# Substitutions in a minibinder against a Flavobacteriaceae sorting domain protein

The target was a secretion system C-terminal sorting domain-containing protein from Flavobacteriaceae.

Target sequence: MIFSGTLGTNTQSESQFAVYPNPASKGYVNITSKVAGAKNVSIFDVLGKQVVKTTLIGDRLDISKLNSGVYIVKIEQGKTSTTKKLVVK

Starting binder: SSDDLYDELQDELEDIPDDEDFDLNPDMLKEFFRKVLKKIKKKLENDGDLSDKERKKYYEIIEAQMKFWKKMGVPETDLNEIYNEVFS

Folding the sequences together gives this model.
């Protein structure tokens, strides 16, 4: 429990997707899903500029071309769309 | 300047609580947008030495932000409300 009175955890209804490591320091992230299959991944900088757009078949996404900073990641799979924060070192 | 804005927005986004499973919900996105607009408004009002080019760039950033959050699923009516609230 930490945020909004959730006891012991801050779980937003069990996110379908995970992104790790976060912060990312080695030029890649893993984007996993509870549901098998391809994921549509978009990454945006804080100004809203799209810096990555790809359909990810496996879990590993190359982000070696991203500068250090904070980004917004949109992950879409089937009917689910999720937005996450990503810190790149 | 607009370069300072980038760093300030990075700080604001970094301050949003998260962990590896934490999703950004629409209310968090709207609050971030409101903070972006308030920062831009302050720069437009308080920096009497802004060039025309710098002023135009701030308005372009606002327009890009509106398009971005609409793409991210924030209702356009909510975005318009926030803009009018800040810039009224």

All structures and outcomes here were predicted by computation, and none was checked by experiment.

## I16E + D23S + L24S + M72T

This candidate came out behind the starting design, which remained the template. In the binder's loop, Ser23 gave up a salt bridge to target Lys84, and Ser24 lost leucine's backbone pairing and packing with target Thr83, although binder Phe22 took over both. Binder Glu16 and Thr72 hardly reached the target. The smaller side chains at 24 and 72 probably left its strands less well covered.

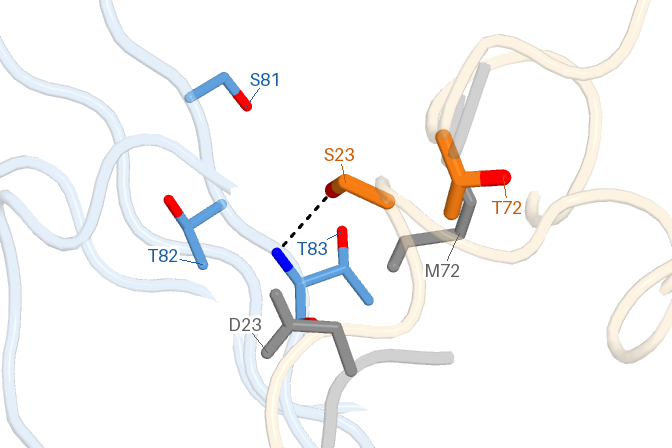
D23S and M72T near target Thr82 and Thr83, with old side chains in gray (overlaid on the new pose), new ones in orange and target residues in blue. These views use one predicted model apiece and draw its polar contacts as dashes; the discussion ignores those that don't recur across predictions.

## Q10V + E14F + Q65W

The prediction put this candidate behind the template. In the binder's first helix, Val10 could not replace glutamine's hydrogen bond to the target's Val70 backbone, and Phe14 lost a backbone bond to target Lys85. In the third helix, Trp65 bonded to the backbone of target Val46 but no longer to Leu47. Losing these polar anchors may have outweighed the added hydrophobic surface.

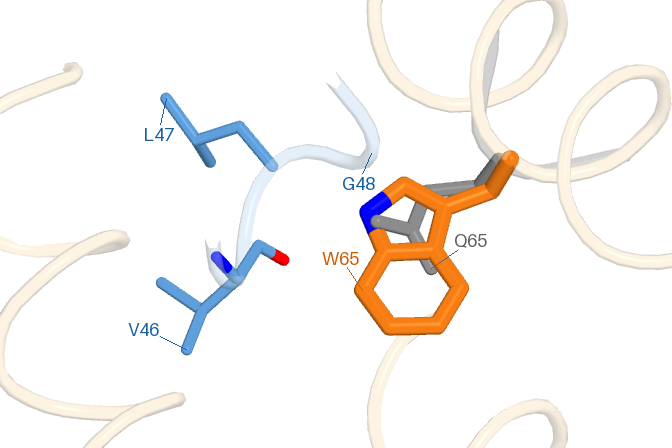
Q65W beside target Val46, Leu47 and Gly48.

## L9A + D19T + I61F + F68M

These substitutions came out level with the template and were not kept. Binder Ala9 still touched target Val46, and binder Phe61 settled against target Leu47. Binder Met68 covered target Phe44 and Gly48 but left Ile72 to the binder's Met72. Loop position 19 made no lasting contact either way.

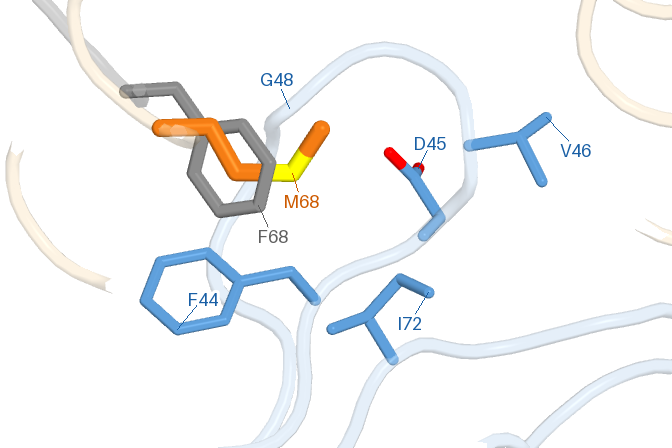
F68M among target Phe44, Gly48 and Ile72.

## P17F + F22S

Predicted binding was essentially unchanged, so the template stayed. Binder Phe17 lay against target Lys85 and bonded to it through the backbone, while binder Ile16 and Asp18 lost their bonds to that lysine. Binder position 22 was marginal before and after. The loop seemed to trade one grip for another.

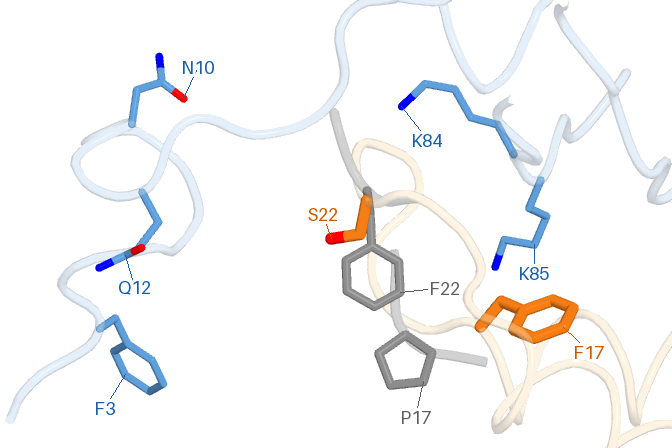
P17F and F22S with target Lys84 and Lys85.

## Q10E + D23P + F68M

This candidate was predicted to bind far better and became the template. Binder Glu10 kept the hydrogen bond to the target's Val70 backbone and now also rested against that residue. Binder Met68 covered target Phe44, Gly48 and Ile72, as phenylalanine had. Binder Pro23 gave up aspartate's bonds to target Ser15 and Lys84, but its ring may have stiffened the loop. The contacts did not explain so large a gain, and no single substitution could be credited.

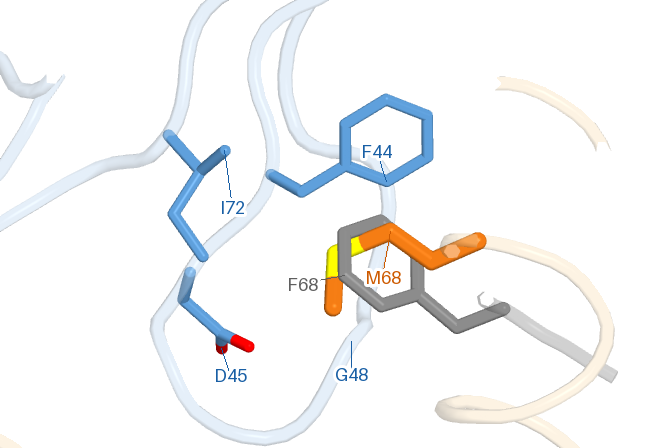
F68M against target Phe44, Gly48 and Ile72.

## L9N + P23A + A64V

The new template stayed far ahead of this candidate in the prediction, although the substituted positions kept their partners. Binder Asn9 put a polar amide against target Val46, Ala23 probably loosened the binder's loop, and binder Val64 brought a branched side chain to target Gly48. Elsewhere, binder Lys71 lost its hydrogen bond to target Gln50. The cause remained uncertain.

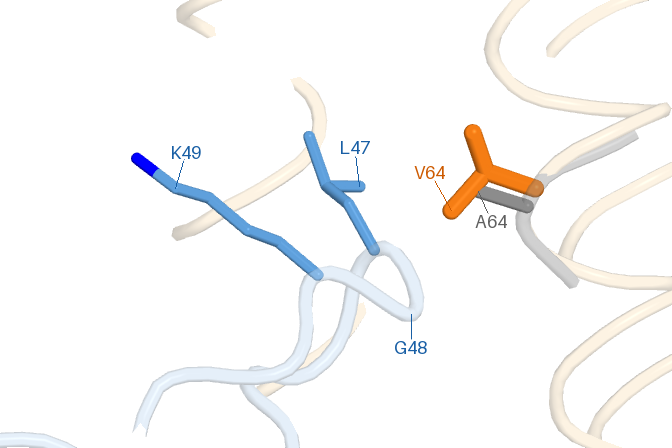
A64V facing target Leu47, Gly48 and Lys49.

## E10R + D18E + P23K + I61E

These substitutions came out far behind, and the model could not place the binder reliably. In the template, binder Glu10 had bonded to the target's Val70 backbone, binder Asp18 had paired with target Lys85, and binder Ile61 had covered target Leu47. Reversing the charge at 10, removing the loop proline or charging a hydrophobic contact could each have hurt.

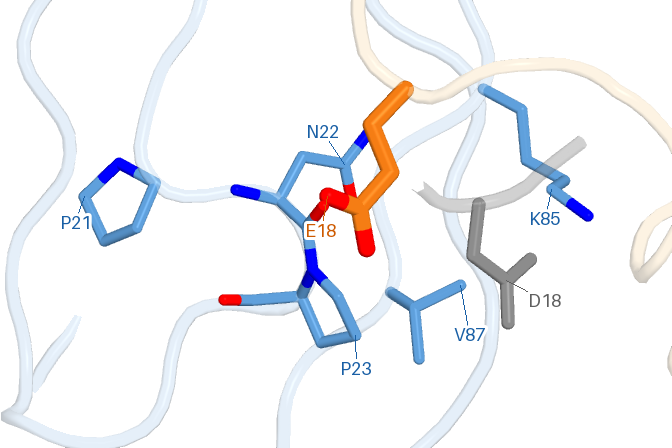
D18E, overlaid on the template's pose, near target Asn22 and Lys85.

## Y6F + L13Q + D21E

Predicted binding was much worse. Binder Gln13 placed a polar group among target Val46, Val70 and Ile72, a patch likely better suited to leucine. Binder Phe6 lost tyrosine's contact with target Asp45, and binder Glu21 moved from target Lys84 to Ser15. The bond from binder Glu10 to target Val70 also disappeared.

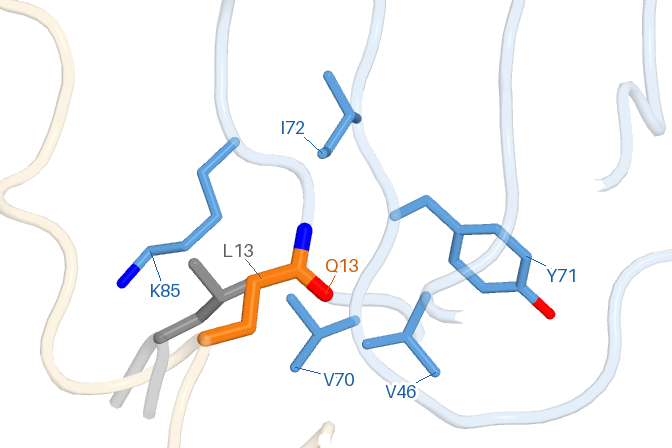
L13Q among target Val46, Val70 and Ile72.

## Q65F + M68W

This pair fell far behind in the prediction. Binder Phe65 could not make glutamine's hydrogen bonds to the backbone of target Val46 and Leu47, and scarcely met that loop. Binder Trp68 spread onto both residues while keeping methionine's partners, but the broader contact did not rescue the candidate.

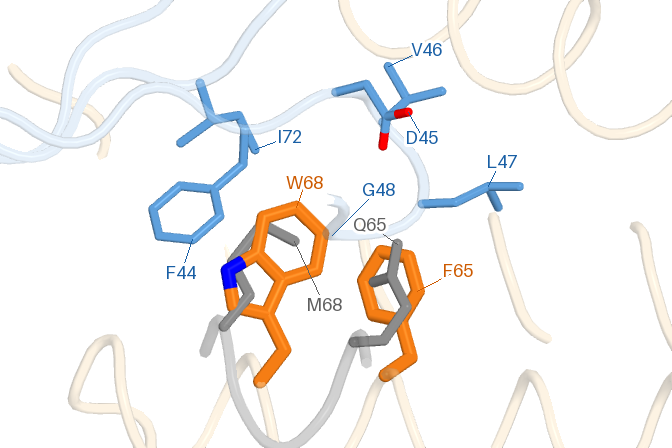
Q65F and M68W around target Phe44, Val46, Leu47 and Ile72.

## L5T + L13A + A64F

The candidate was predicted to bind far worse. Shortening binder Leu5 and Leu13 removed their contacts with target Leu47 and Val70, respectively. Binder Phe64 reached beyond target Gly48 to Phe44, Leu47 and Ile72, and the binder changed position, with its Tyr6 and Leu9 leaving target Val46. The ring may have been too large for the original fit.

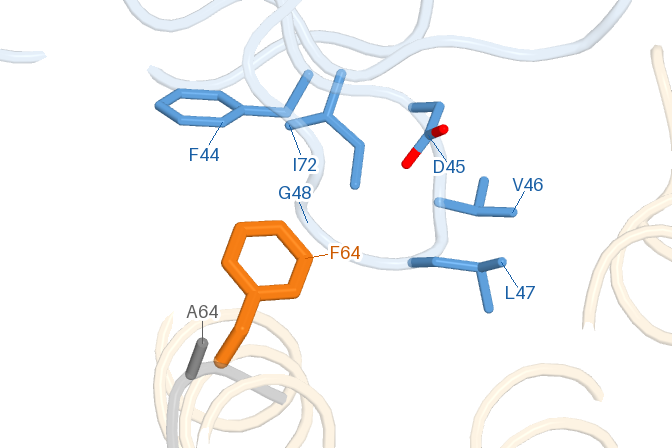
A64F near target Phe44, Leu47, Gly48 and Ile72, with the old binder overlaid on the new pose.

## L9W + A64S + K71Y + M72H

This set also came out far behind. Binder Trp9 lay on target Leu47 instead of Val46, and binder Ser64 only grazed target Gly48. Binder Tyr71 lost lysine's hydrogen bond to target Gln50, while binder His72 gained one to target Thr83. Binder Gln65 also lost its bond to target Leu47, suggesting a poorer fit around that loop.

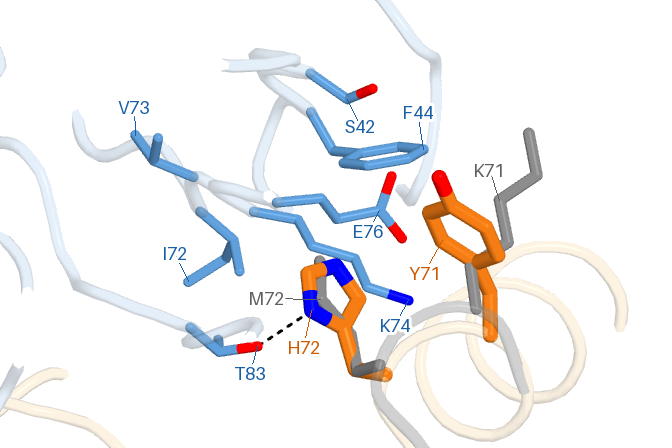
K71Y and M72H near target Phe44, Lys74 and Thr83.

## Y6W + P17L + L24M + I61L

The model predicted worse binding, with the binder in a shifted pose. Binder Trp6 kept target Leu47 but lost Asp45 and Val46, and binder Leu61 stayed on Leu47. Binder Leu17 and Met24 reached target Ile72, but Met24 lacked leucine's backbone pairing with target Thr83. Binder Glu10 ended up near target Asp45, probably an unfavorable meeting of negative charges.

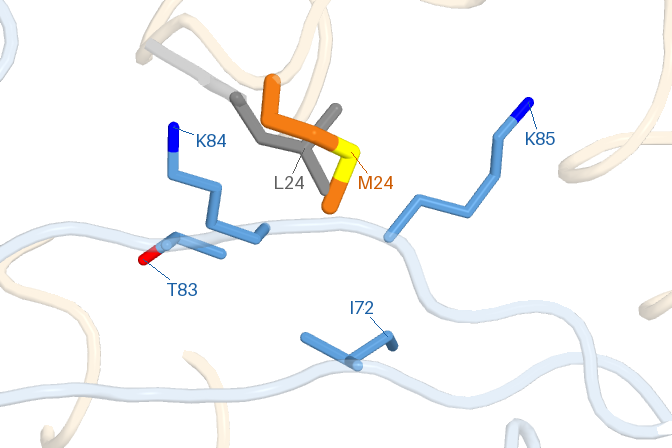
L24M beside target Ile72, Thr83, Lys84 and Lys85.

## E10L + D21M + W69F

These substitutions left the candidate behind the template in the prediction. Binder Leu10 sat against target Val46, Gly69 and Val70 but could not hydrogen-bond to the Val70 backbone, as with valine earlier. Binder Met21 lost touch with target Lys84, and the smaller binder Phe69 no longer reached target Ile72.

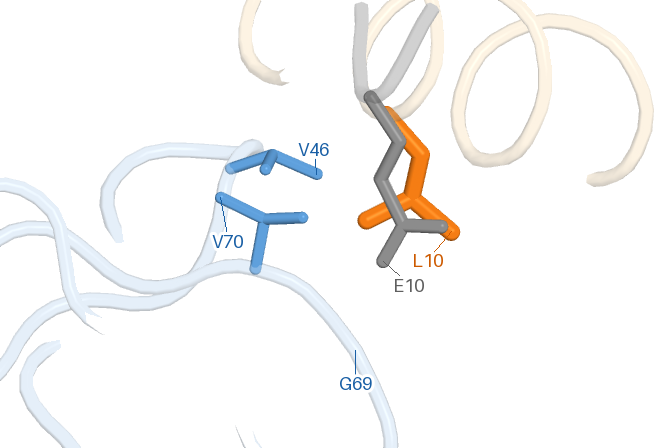
E10L against target Val46, Gly69 and Val70.

## Y6K + F22E

This pair came out ahead in the prediction and was carried into the template. Binder Lys6 formed a salt bridge with target Asp45 and, like tyrosine, lay against target Leu47. Binder Glu22 remained at the fringe, near target Lys84. The new charge pair was a plausible source of the gain, though Y6K was never tried alone.

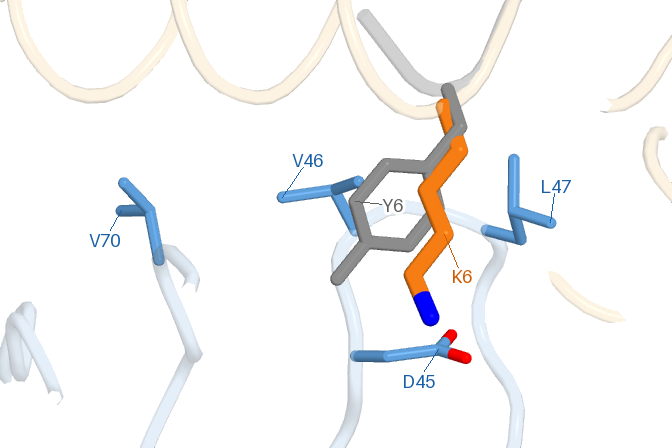
Y6K beside target Asp45, Val46 and Leu47.

## E14N + E20G + L29M + I61V

Predicted to bind better, this candidate became the next template. Met29, in the binder's second helix, rested on target Thr83, which leucine had only brushed. Binder Asn14 stayed on target Val70 but lost a backbone bond to Lys85, binder Val61 kept target Leu47, and binder Gly20 skimmed target Asn22. These modest changes did not clearly explain the gain.

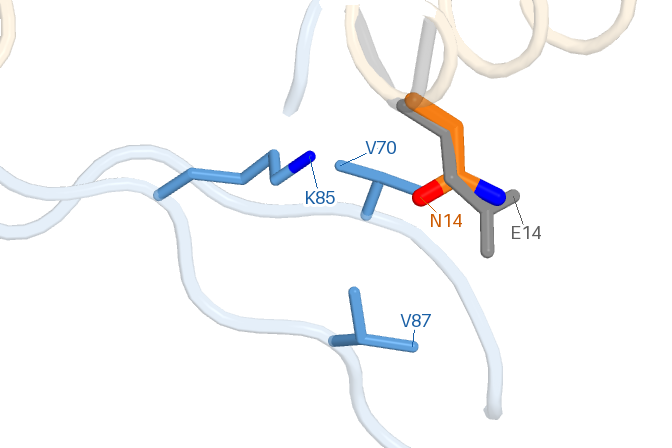
E14N near target Val70, Lys85 and Val87.

## E12D + I40V

The prediction showed no real difference, and the template was retained. Neither binder position had a stable target contact before or after these conservative substitutions. Binder Phe32 newly touched target Val46, without evident benefit.

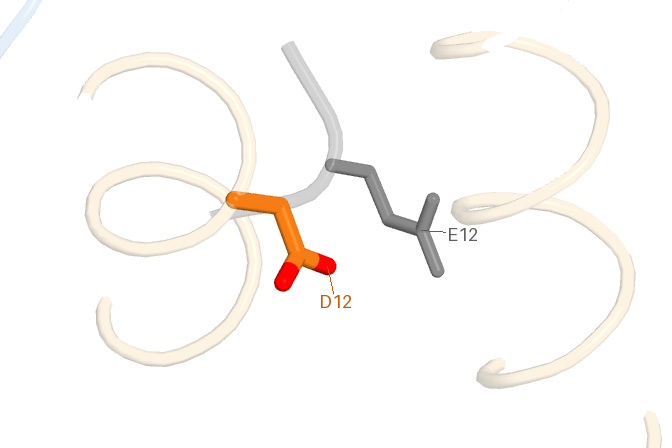
E12D, with no target residue near enough to be drawn.

## A64V + Q65A + K71E

This candidate was predicted to bind much worse. Binder Ala65 lost the hydrogen bond to the target's Val46 backbone, and binder Glu71 lost lysine's contact with target Phe44 and its bond to Gln50. Binder Val64 still faced target Gly48, but binder Val61 came off target Leu47. The third helix probably sat less snugly.

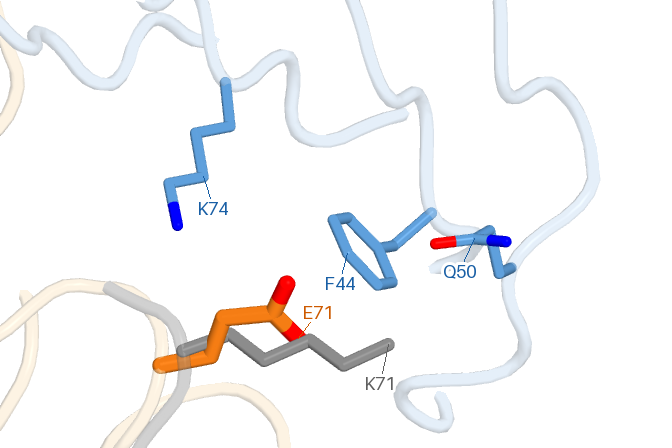
K71E near target Phe44, Gln50 and Lys74.

## N14T + I16P + D18Y + M68L

These substitutions came out about even and were not adopted. Binder Pro16, lacking an amide hydrogen, lost the backbone bond to target Lys85, but binder Tyr18 and Leu13 bonded there instead, perhaps compensating. Binder Thr14 only brushed target Val70, and binder Leu68 kept target Phe44 and Gly48 but not Ile72.

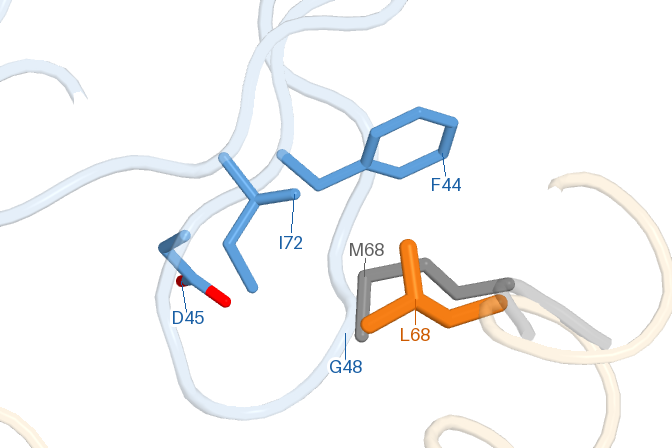
M68L near target Phe44, Gly48 and Ile72.

## What the predictions favored

The best design combined Q10E + D23P + F68M, Y6K + F22E and E14N + E20G + L29M + I61V. It was predicted to bind far better than the starting design, with a confidently modelled interface.

Final binder: SSDDLKDELEDELNDIPDDGDEPLNPDMMKEFFRKVLKKIKKKLENDGDLSDKERKKYYEVIEAQMKMWKKMGVPETDLNEIYNEVFS

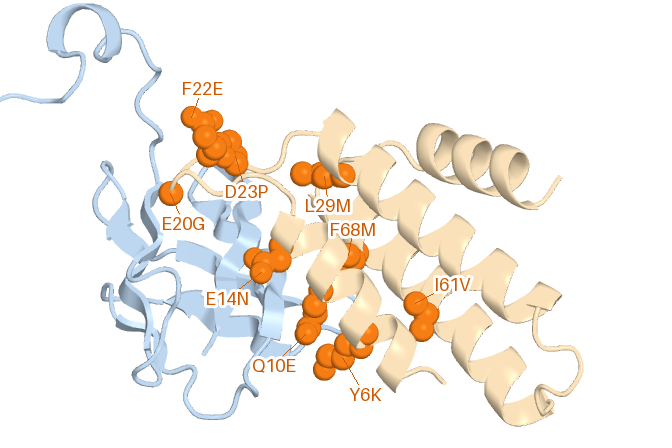
The final complex, with the target in pale blue, the binder in pale orange and side chains that differ from the start as orange spheres.

Because substitutions came in groups, these preferences were inferences. The predictions favored hydrophobic cover for the target's Phe44, Val46, Leu47, Val70 and Ile72, supplied by binder Leu5, Leu9, Leu13, Val61, Met68 and Trp69. Binder Ala64 suited the spot facing target Gly48, and every candidate with a larger residue there came out far behind.

Around that patch, the predictions favored polar side chains with specific partners: binder Glu10 and Gln65 for the backbone of target Val70 and Val46, binder Lys6 for target Asp45, and binder Lys71 for target Gln50. Target Thr83 was held by binder Leu24, Met29 and Met72, and the favored loop carried Pro23. Its contacts around target Lys85 were more interchangeable.

The changes to avoid, by these predictions, were hydrophobic replacements at binder 10 or 65, polar residues at 9 or 13, shortening Leu13, and tryptophan at 6, 9 or 68.